The starting design is a nanobody aimed at an acylphosphatase from Alphaproteobacteria.

Target: MQAVRVRIFGQVQGVGYRQWVEVTARANGLTGWVRNRADGSVEAIFQGTVVQVQQIVADCRRGPISARVSHVESEEVSFDPALAASFVRLSTV

Starting nanobody: QVQLVESGGGLVQAGGSLRLSCGASGTDFEQSVFGWYRQASGKQRELVASISIDGGTYYADSVKGRFTISRDNAKNTVYLQMNSLKPEDTAVYYCKAIDLGTPDDPSYWGQGTQVTVSS

Structure prediction before any mutation:
Amino acid sequence: MQAVRVRIFGQVQGVGYRQWVEVTARANGLTGWVRNRADGSVEAIFQGTVVQVQQIVADCRRGPISARVSHVESEEVSFDPALAASFVRLSTV
Amino acid sequence: QVQLVESGGGLVQAGGSLRLSCGASGTDFEQSVFGWYRQASGKQRELVASISIDGGTYYADSVKGRFTISRDNAKNTVYLQMNSLKPEDTAVYYCKAIDLGTPDDPSYWGQGTQVTVSS
Repeated sequence: MQAVRVRIFGQVQGVGYRQWVEVTARANGLTGWVRNRADGSVEAIFQGTVVQVQQIVADCRRGPISARVSHVESEEVSFDPALAASFVRLSTV
Repeated sequence: QVQLVESGGGLVQAGGSLRLSCGASGTDFEQSVFGWYRQASGKQRELVASISIDGGTYYADSVKGRFTISRDNAKNTVYLQMNSLKPEDTAVYYCKAIDLGTPDDPSYWGQGTQVTVSS
């Protein structure tokens, strides 16, 4: 099991990015969350198998059709079983 | 200031039931994930159950089918219904909140409530 935090920059808010992440993560059995940040970026934690986590991180470089991703920062974090209940879309912070 | 207060612990015979409550204040309850953890004497603290903001739940294998976590957003309270209790369930039970409505996702712990299951 792996956990990764990502920060996604570019034209990524208001384009269906969080919904796309939520649908994709749930479809692949990932847990964690996604939210908008006040600086215009999208932030997420993905938890799951190494293969599934690395695939969604790679997919974030393209995002949904309407997004224009400039770059993705990622870092491995500790897996948190308390976040293993679901994948959720959060409010902007 | 965030406070988590557990209640409902006590002494119960094997096969019995207890319901734990965790009252939360000072946190964004509706944007928080909650978990119940337990720590038996001489052991590491382990996650027992968690509940997310959408109501999704997770259970440790050792308690699946016996324990149920729930939340009441109107009362800012999280519950753990513990049925078919066994002596190995004896531990201090802690409530944890992860506030996902605050940057940096701060987490908070309660002080714990003792559960003792006798043979």

Residues are numbered sequentially along each chain, not by an antibody scheme. The nanobody's V33 (CDR1), L47 (framework), S50 and Y58 (CDR2) and I98 (CDR3) lie against the target's P81 to A85, a short helix and the loop after it. Also in CDR2, I53 rests on target V88 and L90, and D54 pairs with target R26. In CDR3, L100 covers target W33 and L90, while D105 reaches target R5 and R35.

All the structures and binding effects here are computed, so however believable they look, they remain predictions. Each mutant is built on the working design, the best so far, and compared with it.

## D54T

D54T is predicted to bind much more weakly. In CDR2, the aspartate forms a salt bridge with target R26, hydrogen bonds to S86 and rests on V88. The mutant has no reliable placement on the target. Threonine is neutral and branches close to the backbone, so lost charge and awkward shape could both matter. D54 stays.

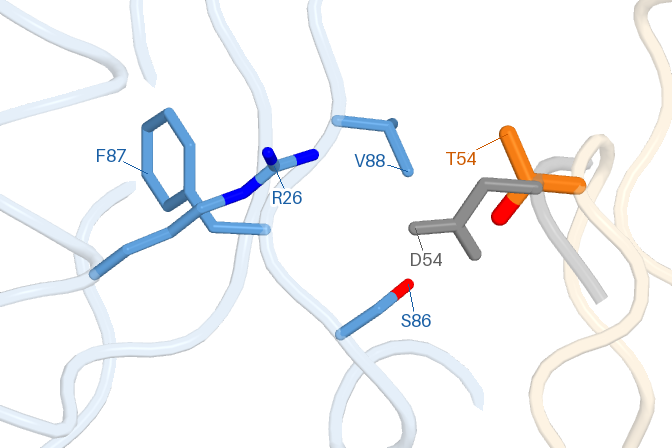
D54T beside target R26, S86 and V88, with the old side chain in gray, the new one in orange and target residues in blue. Throughout, dashed lines are the polar contacts of just the one model drawn; the text follows the consensus of the predictions, so the two can differ.

## D105N

The D105N mutant is predicted to bind more tightly. This CDR3 residue trades salt bridges with target R5 and R35 for a hydrogen bond to R35. The loop's backbone bond to R35 also moves from L100 to T102. Exposed salt bridges often earn little in water, and the amide may let the loop settle better. This becomes the working design.

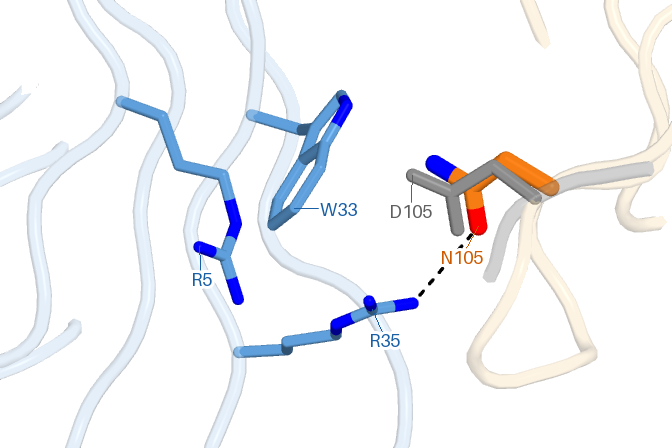
D105N with target R5, W33 and R35.

## G56L + L100I

With G56L + L100I, the nanobody is predicted to bind far more weakly. G56 in CDR2 only grazes target A85 and S86, whereas L100 lies against target W33 and L90. No dependable complex emerges. Isoleucine's branching may fit that patch poorly, or CDR2 may miss glycine's flexibility. Neither mutation is kept.

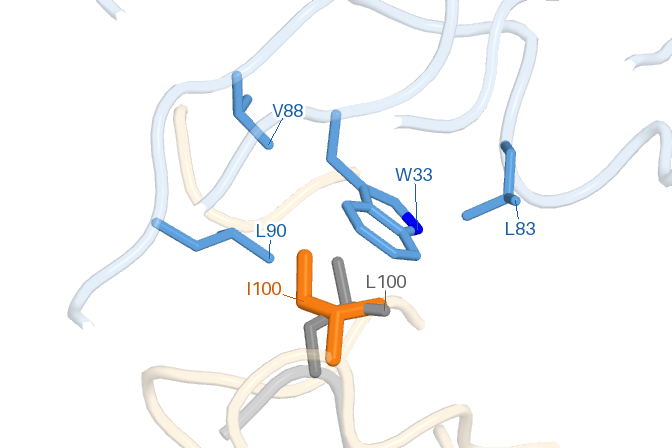
L100I with target W33, L83, V88 and L90.

## S50M

S50M is predicted to bind much more weakly and is dropped. The small CDR2 serine sits against target A82 and hydrogen bonds to its backbone. Methionine cannot replace that hydroxyl and probably needs more room than the site offers, though the mutant's position is too uncertain to show a clash.

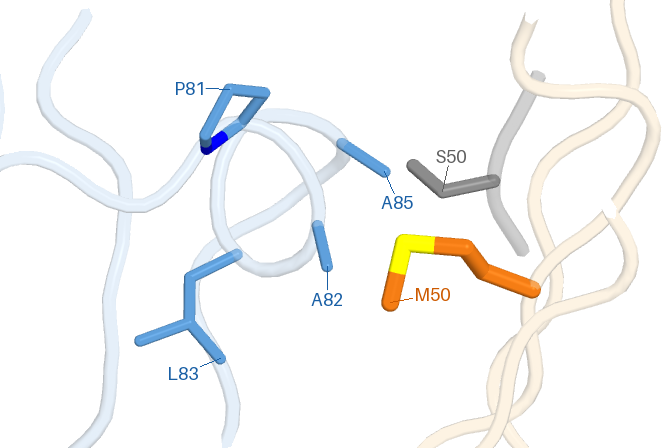
S50M with target P81, A82, L83 and A85.

## I53E + Y58R

Together, I53E + Y58R are predicted to make binding far weaker. In the working design, these CDR2 residues meet nonpolar surface: I53 on target V88, and Y58 on target A84 and A85. The mutant finds no convincing fit. Burying a charge at either site could be costly, and both mutations are discarded.

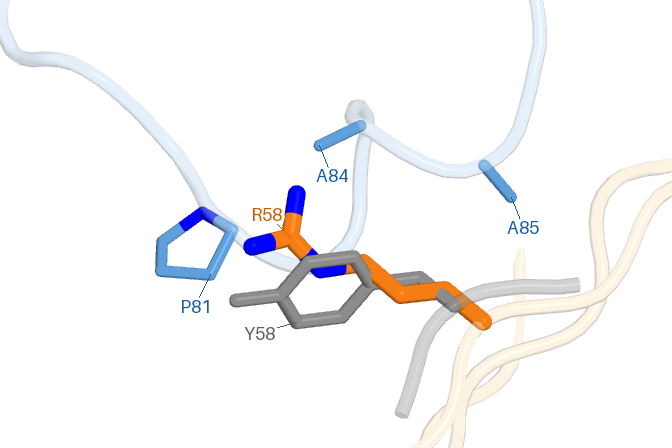
Y58R with target P81, A84 and A85.

## Y58F + G101P

The Y58F + G101P mutant is also predicted to bind much more weakly, and is set aside. The first mutation removes the hydroxyl from the ring lying on target A84 and A85. The second stiffens CDR3 at a glycine that just brushes target V93. Proline looks the more disruptive change, but with two mutations and no trustworthy complex, that is a guess.

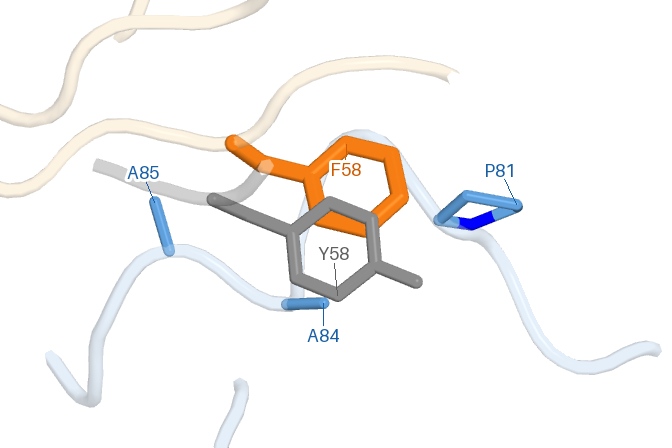
Y58F with target P81, A84 and A85.

## L100D

On its own, L100D is predicted to bind far more weakly. It replaces the leucine on target W33 and L90 with a short, charged side chain, and the nanobody no longer docks reliably. Even with target R35 nearby, this patch seems to call for a nonpolar partner. L100 is retained.

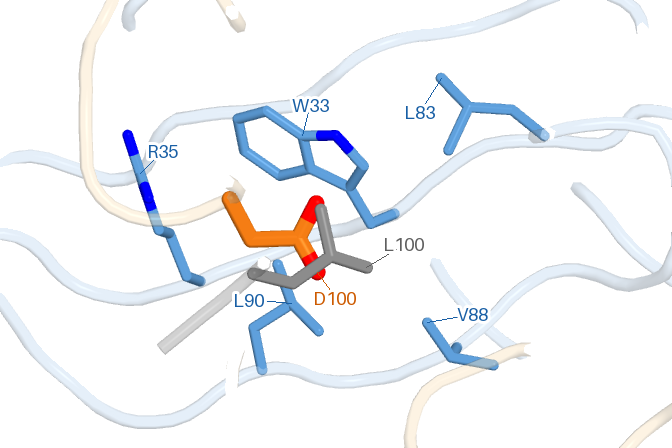
L100D with target W33, R35, L83, V88 and L90.

## G56Y + N105Y

G56Y + N105Y is predicted to bind about as tightly as the working design, which stays. Y56 leans on target A85 and S86, and the nanobody's S52 gains a hydrogen bond to S86. Y105 gives up the bond to target R35 and lies against R5, W33 and I45. Gains and losses may cancel. Evidently position 56 can hold a large side chain, at least in this pairing.

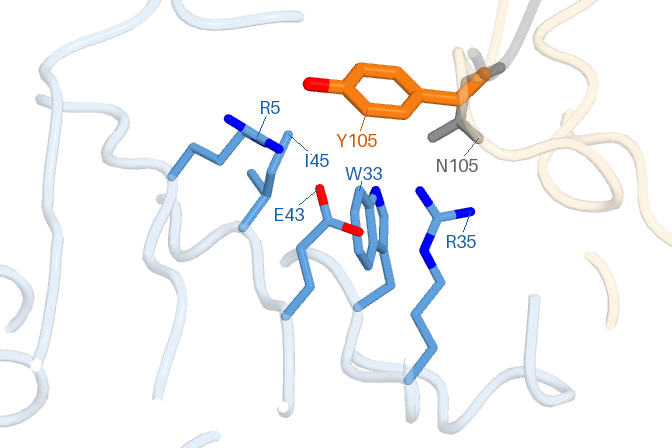
N105Y with target R5, W33, R35, E43 and I45.

## Y58N + D104E

The Y58N + D104E mutant is predicted to bind more tightly. N58 keeps the tyrosine's contacts with target A84 and A85 and adds a hydrogen bond to the backbone of P81, whose carbonyl suits an amide donor. Position 104 in CDR3 has no lasting target contact before or after. That makes N58 the likelier cause, though it is not tested alone. Both mutations join the working design.

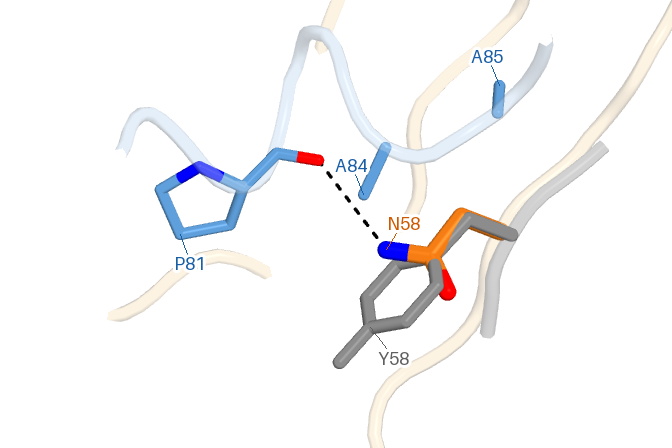
Y58N with target P81, A84 and A85.

## G56A + K96G

Predicted binding is much weaker with G56A + K96G. G56 only skims target A85, but K96, at the base of CDR3, forms a salt bridge with target D80. The mutant has no well-defined place on the target. Since position 56 has already accepted tyrosine, suspicion falls on losing the lysine, which may also loosen the loop. Neither change goes forward.

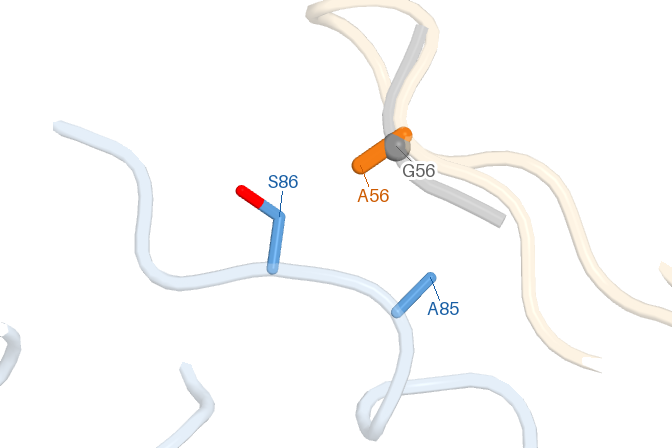
G56A with target A85 and S86, the mutant laid onto the earlier design's pose.

## T57K

T57K is predicted to bind about as well as before. Threonine and lysine alike make only glancing contact with target A85. This CDR2 side chain probably faces the solvent, where a new charge matters little. The working design keeps T57.

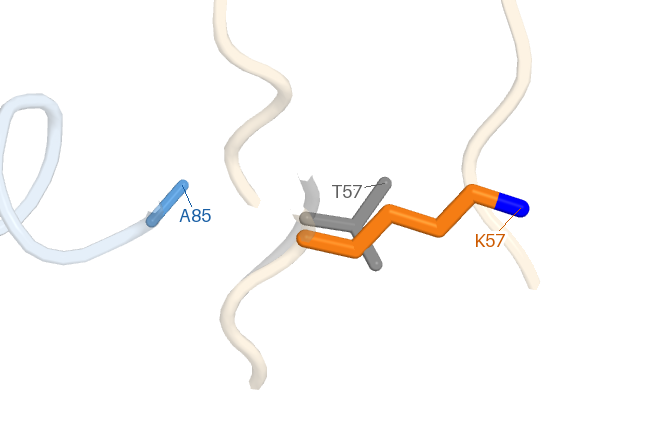
T57K with target A85.

## I98W + T102M

With I98W + T102M, both in CDR3, the nanobody is predicted to bind far more weakly. I98 rests on target L83, while the bulkier W98 sits against A82 and hydrogen bonds to D80. M102 preserves the backbone bond to target R35.

Elsewhere, the nanobody's L47 replaces its V33 against target A82, and its Q31 and S52 gain hydrogen bonds to target S91 and S86. The tryptophan may be pushing the interface out of shape, but the contacts do not clearly explain so large a drop. The pair is dropped.

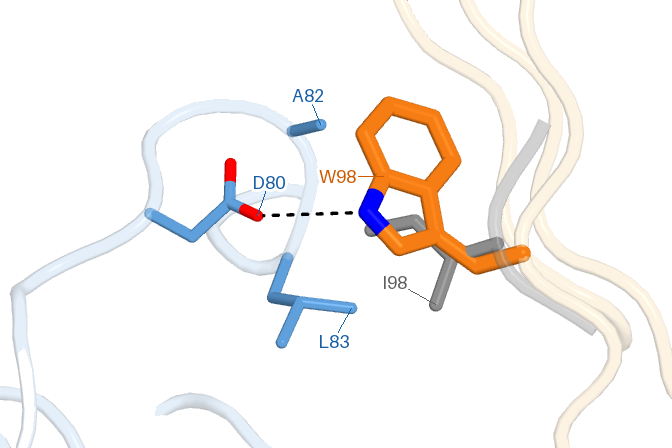
I98W with target D80, A82 and L83.

## I53Q + L100Y

I53Q + L100Y is predicted to bind more tightly. Y100 keeps the leucine's contacts with target W33, L83 and L90, and position 100 regains its backbone hydrogen bond to R35. Q53 lies on target L90, where I53 lay on V88. In CDR1, Q31 gains hydrogen bonds to the side chain and backbone of target S91, and V33 meets target L83 as I98 leaves it.

A broad aromatic ring plausibly suits this nonpolar patch, but the credit cannot be divided between the mutations. Both enter the working design.

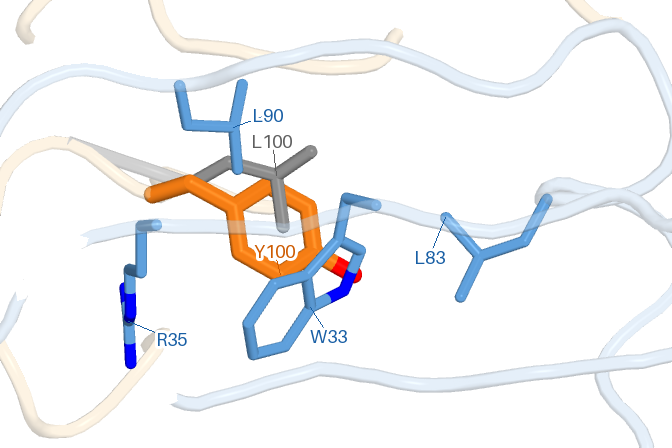
L100Y with target W33, R35, L83 and L90.

## T57V

Predicted binding is essentially unchanged by T57V. Swapping the hydroxyl for a methyl leaves the same faint contact with target A85, again suggesting that the target hardly senses this side chain. T57 remains.

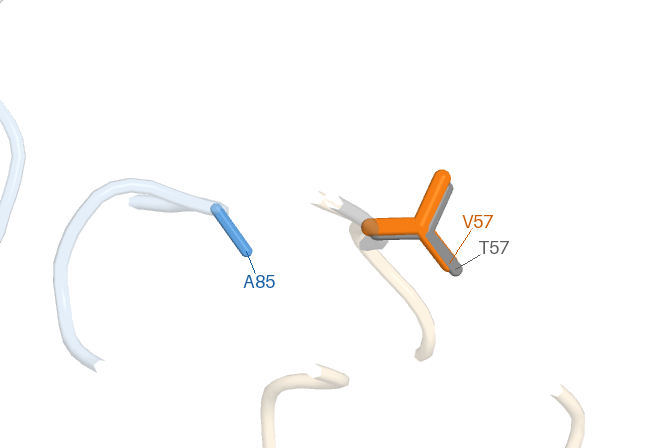
T57V with target A85.

## S50Y + Q53W

The S50Y + Q53W mutant is predicted to bind much more weakly. Large rings replace the serine bonded to the backbone of target A82 and the glutamine on target L90, and no credible complex forms. Given the S50M result, crowding at position 50 could be enough, leaving the effect of W53 unknown. Neither is kept.

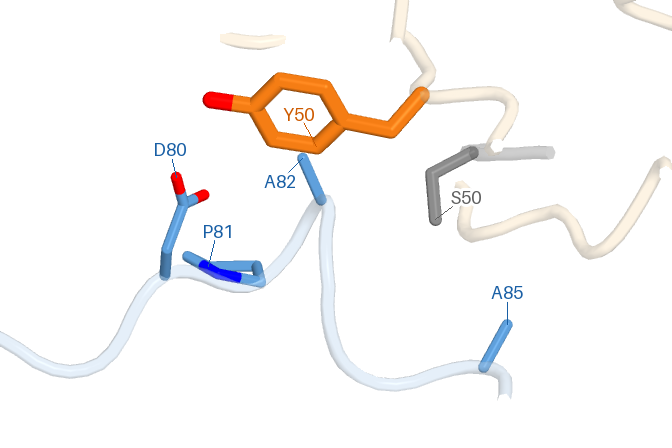
S50Y with target D80, P81, A82 and A85.

## T57M + N58M

T57M + N58M is predicted to bind about as tightly as the working design, and is not adopted. M57 still only grazes target A85. M58 loses the hydrogen bond to target P81 and the contact with A84, but lies against P81 and A85, while the nanobody's L47 picks up A82. The flexible methionine may repay the lost bond with nonpolar contact.

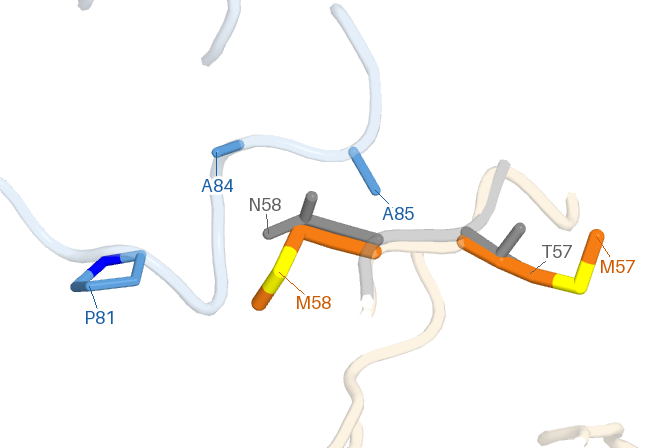
N58M and T57M with target P81, A84 and A85.

## S50N

S50N is predicted to bind far more weakly. The asparagine still touches target A82, but its hydrogen bond goes to the backbone of P81 instead. The nanobody's N58 loses its own bond to P81 and its contact with A84, and V33 comes off target L83. Even a modestly larger polar residue seems to unsettle its neighbours here, so S50 stays.

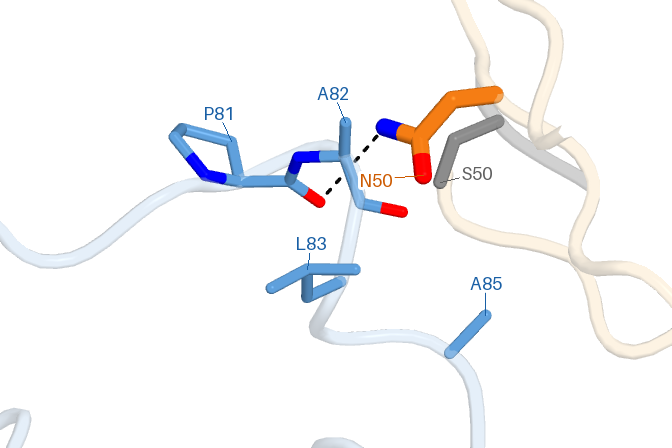
S50N with target P81, A82, L83 and A85.

## D54S

With D54S, the nanobody is predicted to bind more weakly. The salt bridge to target R26 disappears, and serine scarcely reaches S86 and V88, although the nanobody's S52 takes over a hydrogen bond to S86. Both serine and threonine fall short of aspartate, which suggests that the charge matters. D54 is kept.

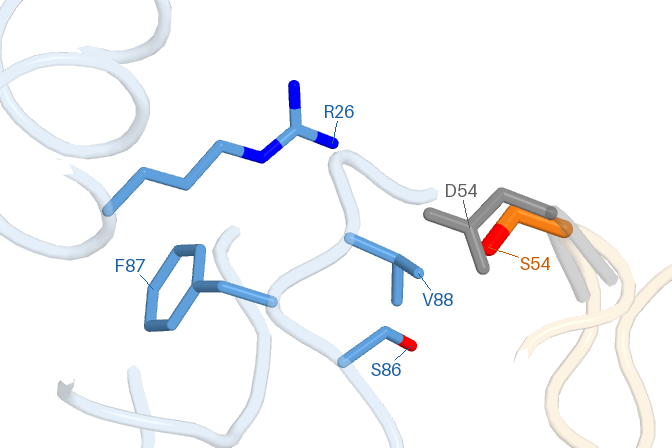
D54S with target R26, S86 and V88.

## N58I

The N58I mutant is predicted to bind more weakly, so N58 stays. Isoleucine holds on to target A84 and A85 but cannot hydrogen bond to P81. Unlike methionine, it gains no nonpolar contact with P81 in exchange. Engaging that proline, by either route, appears to be what helps.

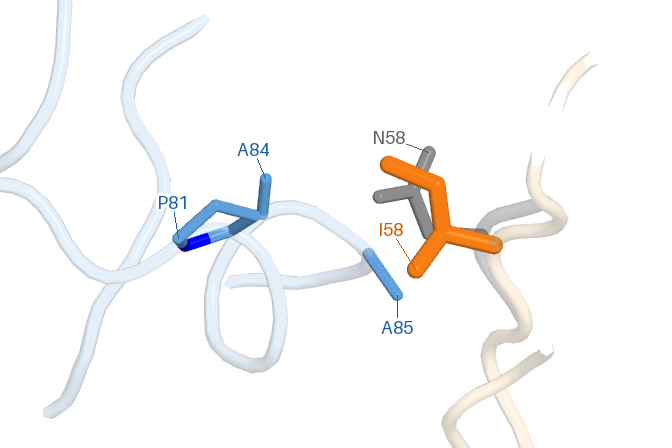
N58I with target P81, A84 and A85.

## What this target wants

The best design carries I53Q + Y58N + L100Y + D104E + D105N. It is predicted to bind much more tightly than the starting nanobody, with a confidently modelled interface.

Final nanobody: QVQLVESGGGLVQAGGSLRLSCGASGTDFEQSVFGWYRQASGKQRELVASISQDGGTNYADSVKGRFTISRDNAKNTVYLQMNSLKPEDTAVYYCKAIDYGTPENPSYWGQGTQVTVSS

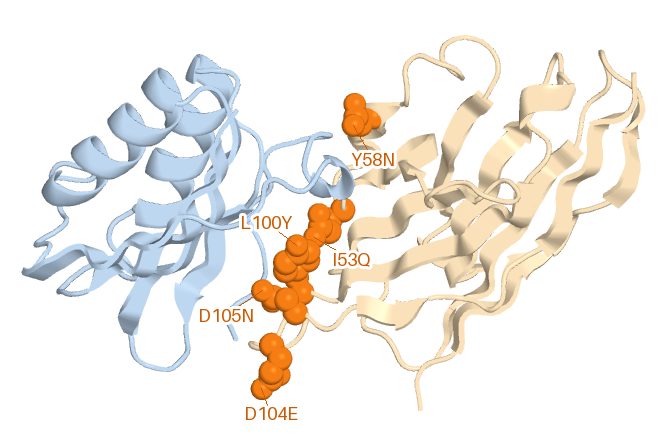
The final complex, with the target in pale blue, the nanobody in pale orange and the side chains that differ from the start as orange spheres.

Along the target's P81 to A85, the predictions favor a close fit: a small serine at nanobody position 50, bonded to the backbone of A82, and a residue at 58 that engages P81, such as asparagine. The nanobody's V33 and L47 supply nonpolar contact alongside. At 54 they favor aspartate, paired with target R26.

The patch formed by target W33, L83 and L90 suits a large, mostly nonpolar residue at 100, with Y100 and Q53 the best pairing seen. Target R35 is met by CDR3 backbone hydrogen bonds and a neutral N105, preferred here to aspartate, while the nanobody's Q31 bonds to target S91. Position 57 is tolerant, and 104 makes no steady contact.

The predictions argue against enlarging S50, removing the charge at 54, or placing aspartate at 100. With less certainty, because these changes came in pairs, they also discourage losing K96, tryptophan at 98, proline at 101, and charges at 53 and 58.